Side-chain replacements in a nanobody directed at a cytoplasmic protein from Enterobacterales

The target was a cytoplasmic protein from Enterobacterales, possibly represented here by a single domain. Its site was a surface of strands and loops mixing aromatic, aliphatic and charged side chains. All structures and binding effects below were predicted by computation, and none was measured.

Target sequence: MQGADIQRIAIEAAERLPAAESSYPFGPAHQVYKVCGKVFLLLTVLRGVPIITLKCQPQQAELHRAIYPSITAGYHMNKQHWITVYPGDALSEGLIQQLVGDSYQQVVKGIPASRRPVWVG

Starting nanobody (VHH) sequence: QVQLVESGGALVQPGGSLRLSCAASGFSVSDYILRWYRQAPGKEREWVAGMLAEIGFTSYEDSVKGRFTISRDDARNTVYLQMNSLKPEDTAVYYCNVEMYRDYWGQGTQVTVSS

Residues were numbered sequentially along each chain, without an antibody numbering scheme. Each step applied replacements to the best binder so far, called the reference, and was compared with it.

Step 1. Y32N and E54D were made together. In the binder, Tyr32 (CDR1) had rested against target Gly37 and Lys38, while Glu54 (CDR2) had paired with target Lys55 and touched Trp82. The predicted effect was negative, and both were discarded. Asn32 made no stable contact, and Asp54 lost the salt bridge and only grazed Trp82, suggesting that the smaller side chains lacked reach.

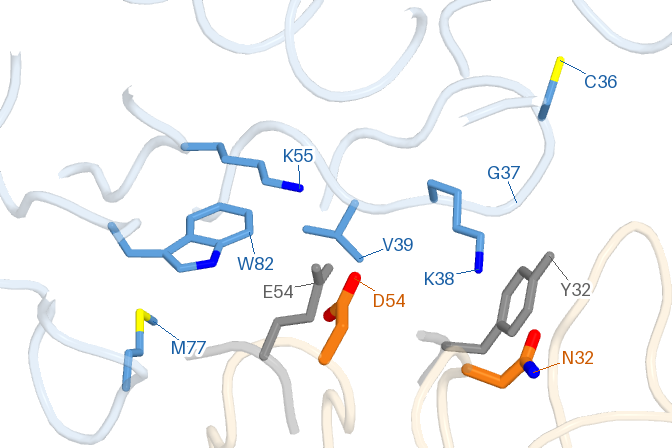
Y32N and E54D near target Gly37, Lys38, Lys55 and Trp82, with old side chains gray, new ones orange and target residues blue. These views use one predicted model apiece and draw its polar contacts as dashes; the text counts only contacts that most of the models share.

Step 2. F57D replaced a CDR2 ring that had packed against target Phe26, His30 and Leu42. With a positive predicted effect, this variant became the reference. Asp57 hydrogen-bonded to target His30 and Tyr75, and several other contacts shifted, with binder Leu52 moving from target Val39 to Phe26. Engaging these polar ring groups may have outweighed the lost packing.

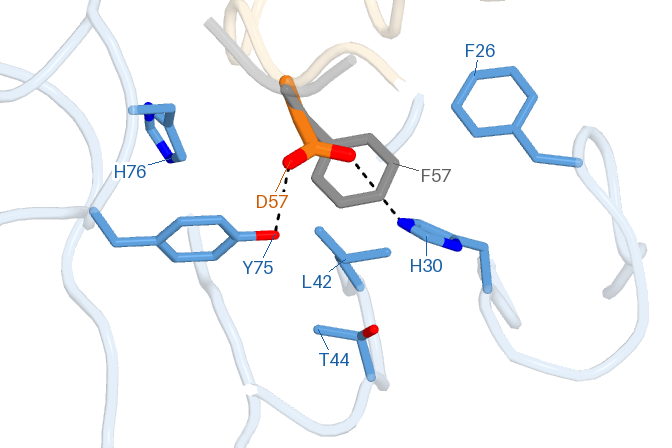
F57D beside target Phe26, His30, Leu42 and Tyr75.

Step 3. E54A was combined with D57Y. Glu54 had formed a salt bridge with target Lys55 and backbone hydrogen bonds to Asn78 and Trp82; Asp57 had bonded to target His30 and Tyr75. The predicted effect was positive, and both were carried forward. Ala54 gave up the salt bridge but kept the backbone bonds. Tyr57 packed against target Phe26, His30 and Leu42 while still bonding to His30, plausibly uniting the advantages of phenylalanine and aspartate, although neither replacement was isolated.

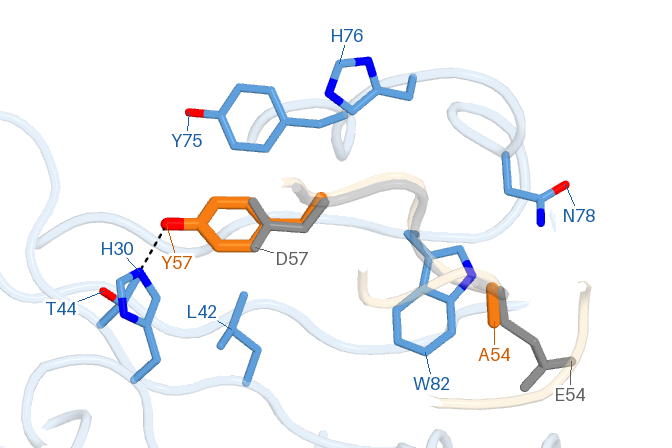
D57Y and E54A among target His30, Leu42, Tyr75, Asn78 and Trp82.

Step 4. I55Y altered a CDR2 residue that had lain against target Trp82. The predicted effect was strongly negative, and Ile55 stayed. The variant could not be placed reliably on the target, perhaps because a rigid ring needed more room than this position offered.

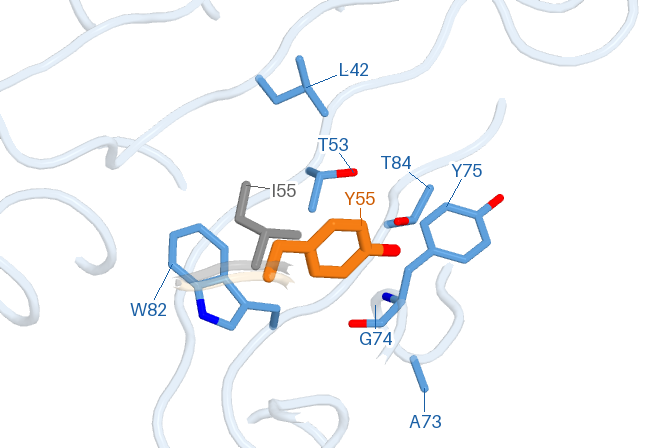
I55Y overlaid on the reference pose, near target Leu42, Thr53, Tyr75 and Trp82.

Step 5. Y32T and Y101F changed two binder tyrosines: Tyr32 had packed against target Gly37 and Lys38, and Tyr101 (CDR3) had merely brushed Gly37. The pair had a negative predicted effect and was dropped. Phe101 reached target Cys36 and Arg115, but Thr32, like Asn32, held no lasting contact. Losing the ring at position 32 was a possible cause.

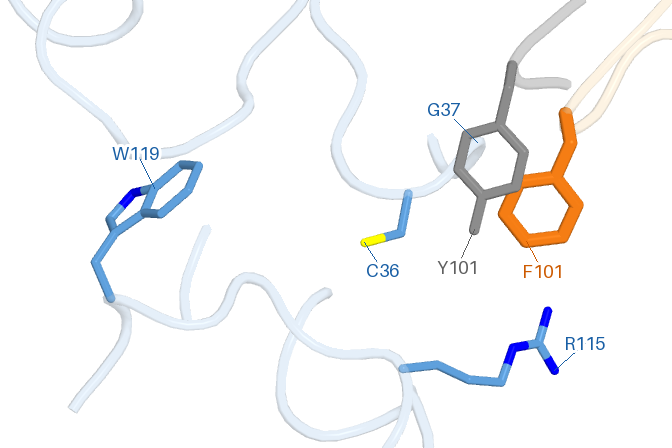
Y101F near target Cys36, Gly37 and Arg115.

Step 6. G56A and S59W enlarged two CDR2 residues. Gly56 had been in marginal contact with target His76, and Ser59 had sat against Phe26. A strongly negative effect was predicted, so the reference stood. No dependable binding arrangement emerged; the bulky indole may have crowded Phe26, though a contribution from Ala56 could not be excluded.

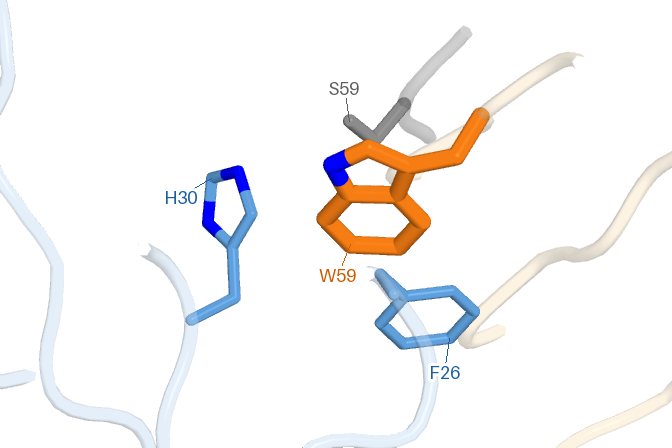
S59W beside target Phe26 and His30.

Step 7. L34I exchanged isomers at a CDR1 residue that had scarcely touched target Phe26. The predicted effect was strongly negative, and Leu34 was retained. The variant had no well-defined pose, which the contacts did not explain. This position usually faces the nanobody core, where altered branching might have disturbed the support for the loop.

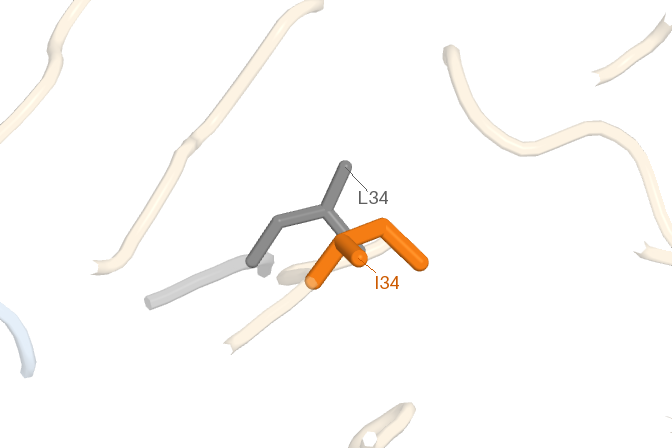
L34I, with no target residue close enough to be drawn.

Step 8. Y32F removed the hydroxyl from the ring lying against target Gly37 and Lys38, and I55T put a smaller, polar residue in place of the isoleucine on Trp82. Together they gave a negative predicted effect and were not kept. Both new residues retained the same partners, so the contacts left the result unexplained. The missing hydroxyl or reduced hydrophobic surface may have mattered.

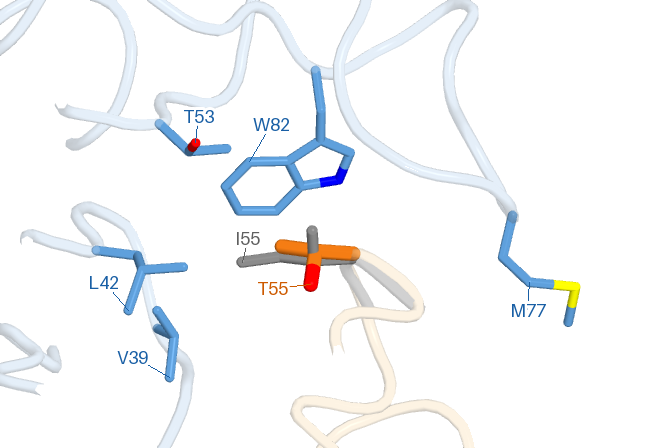
I55T near target Val39, Leu42, Thr53 and Trp82.

Step 9. I33K replaced a CDR1 side chain nestled among target Pro25, Phe26 and Val39. Its predicted effect was strongly negative, leaving the reference unchanged. No credible complex was obtained, probably because a charge was costly to bury in this nonpolar patch, particularly near target Lys34.

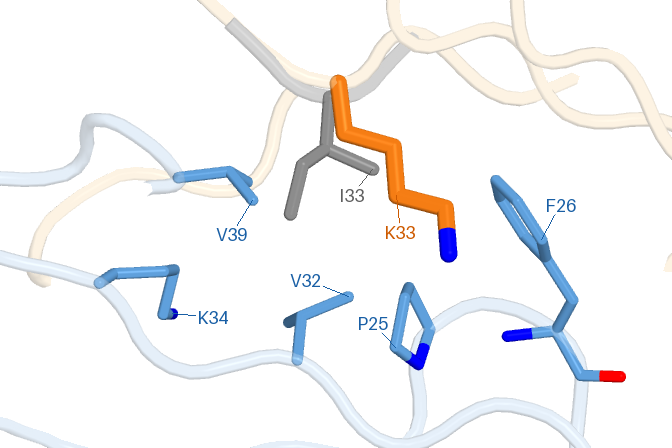
I33K overlaid on the reference pose, near target Pro25, Phe26, Lys34 and Val39.

Step 10. G50L and G56N added side chains to two CDR2 glycines, which had lightly touched target Phe26 and His76, respectively. For this pair the predicted effect was strongly negative, and neither was adopted. The binding orientation became uncertain. Leucine may have overfilled the space near Phe26, or asparagine may have disturbed the loop.

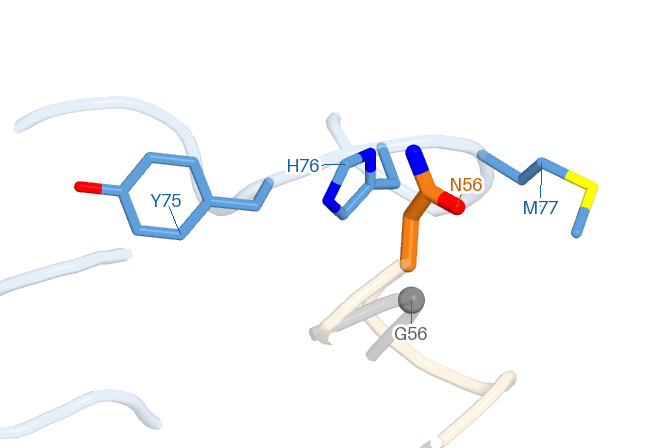
G56N overlaid on the reference pose, near target Tyr75, His76 and Met77.

Step 11. R35K was paired with Y101R. Binder Arg35 (CDR1) had packed against target Pro25 and Phe26 and hydrogen-bonded to the Pro25 backbone, whereas Tyr101 had only skimmed Gly37. The predicted effect was positive, making this the new reference. Lys35 kept the packing without the hydrogen bond, Arg101 formed a salt bridge with target Glu21 and lay against Cys36, and binder Ile55 gained contact with target Tyr75. The new charge pair was a plausible benefit, but the replacements were not assessed separately.

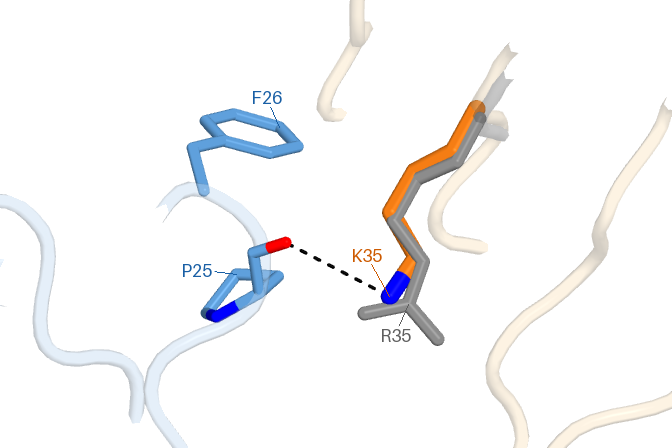
R35K beside target Pro25 and Phe26.

Step 12. I55F and Y57E were introduced together. Ile55 had touched target Tyr75 and Trp82; Tyr57 had packed against target Phe26, His30, Leu42 and Tyr75 and bonded to His30. The predicted effect proved strongly negative, and both were rejected. No trustworthy pose remained. A ring at position 55 may again have been too large, and glutamate removed the aromatic packing at 57, although aspartate had been accommodated there.

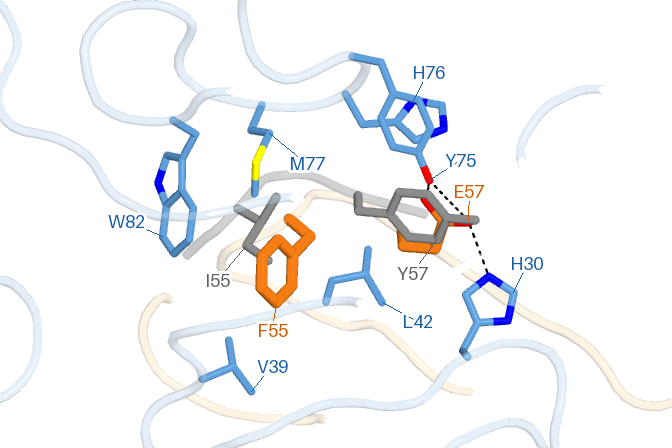
I55F and Y57E among target His30, Leu42, Tyr75 and Trp82.

Step 13. D31T changed a CDR1 residue that had packed against target Lys38 and formed a salt bridge with it, while G56S changed the glycine bordering target Tyr75, His76 and Asn78. The predicted effect was essentially neutral, and the reference was kept. Thr31 retained only the packing, Ser56 met His76, and binder Ala54 lost its backbone bond to target Trp82. Gains and losses may have cancelled; position 56 apparently did not strictly require glycine.

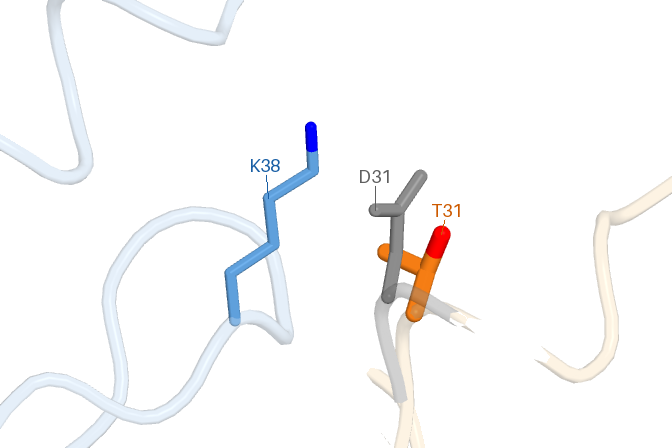
D31T beside target Lys38.

Step 14. Y57W enlarged the ring contacting target Phe26, His30, Leu42 and Tyr75, and R101G removed the side chain contacting target Glu21 and Cys36. The combination had a strongly negative predicted effect and was set aside. Its placement on the target was unresolved. An oversized indole, the lost salt bridge or a more flexible CDR3 could each have contributed.

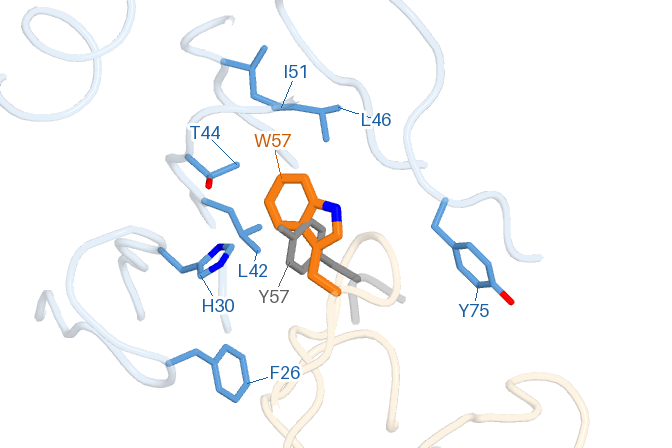
Y57W near target Phe26, His30, Leu42 and Tyr75.

Step 15. G50F and L52F put two rings into CDR2, where Gly50 had grazed target Phe26 and Leu52 had packed against Phe26, Val32 and Leu42. The predicted effect was strongly negative, so both original residues remained. No convincing complex formed in the model, possibly because the space around Phe26 was already filled.

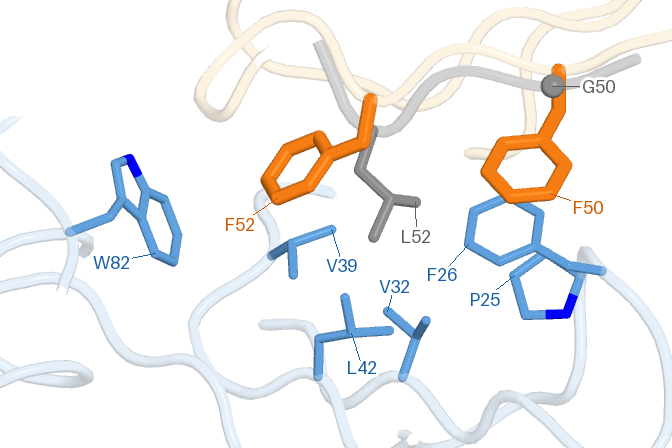
L52F and G50F near target Phe26, Val32 and Leu42.

Step 16. G50D placed a carboxylate at the glycine bordering target Phe26, and A54G trimmed the residue whose backbone had bonded to target Asn78 and Trp82. Prediction gave a strongly negative effect, and the reference was retained. The pose was again indeterminate. Position 50 may have lacked room for a side chain, or Gly54 may have loosened the loop.

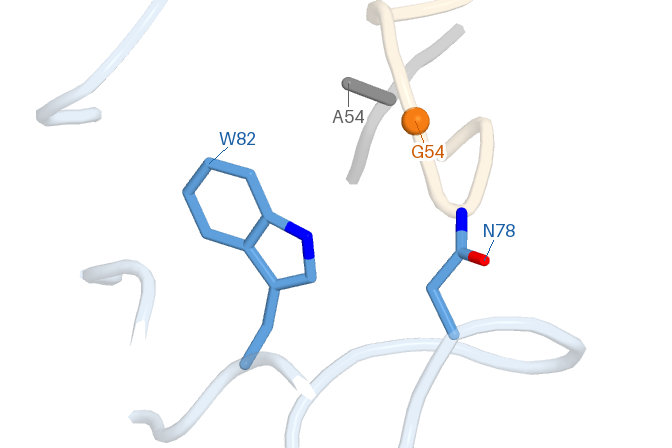
A54G overlaid on the reference pose, near target Asn78 and Trp82.

The best design overall came from step 11 and differed from the start by R35K, E54A, F57Y and Y101R. It was predicted to be far better than the starting nanobody, with a confidently modelled interface.

Final sequence: QVQLVESGGALVQPGGSLRLSCAASGFSVSDYILKWYRQAPGKEREWVAGMLAAIGYTSYEDSVKGRFTISRDDARNTVYLQMNSLKPEDTAVYYCNVEMRRDYWGQGTQVTVSS

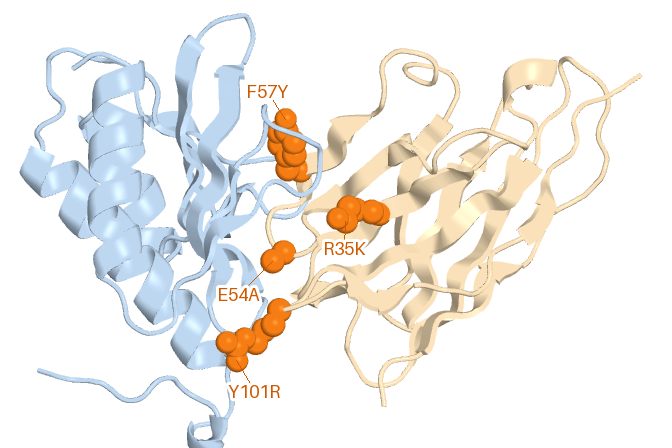
The final complex, with the target pale blue, the binder pale orange and side chains differing from the start shown as orange spheres.

The predictions favored a close, largely nonpolar fit around target Phe26, supplied by binder Ile33, Lys35, Trp47, Leu52, Tyr57 and Ser59. Position 57 suited a ring that could also hydrogen-bond to target His30. Position 55 suited a medium aliphatic side chain against target Tyr75 and Trp82, and position 32 a tyrosine against target Gly37 and Lys38. Alanine sufficed at 54, where the backbone bonded to target Asn78 and Trp82. Complementary charges completed the interface: binder Arg101 with target Glu21, binder Glu99 with target Lys34 and, apparently less critically, binder Asp31 with target Lys38.

Single replacements argued against lysine at binder position 33, isoleucine at 34 and tyrosine at 55. Paired replacements, with less certain attribution, disfavored small polar residues at 32, any of the side chains tried at 50, and larger rings or added bulk at 52, 57 and 59.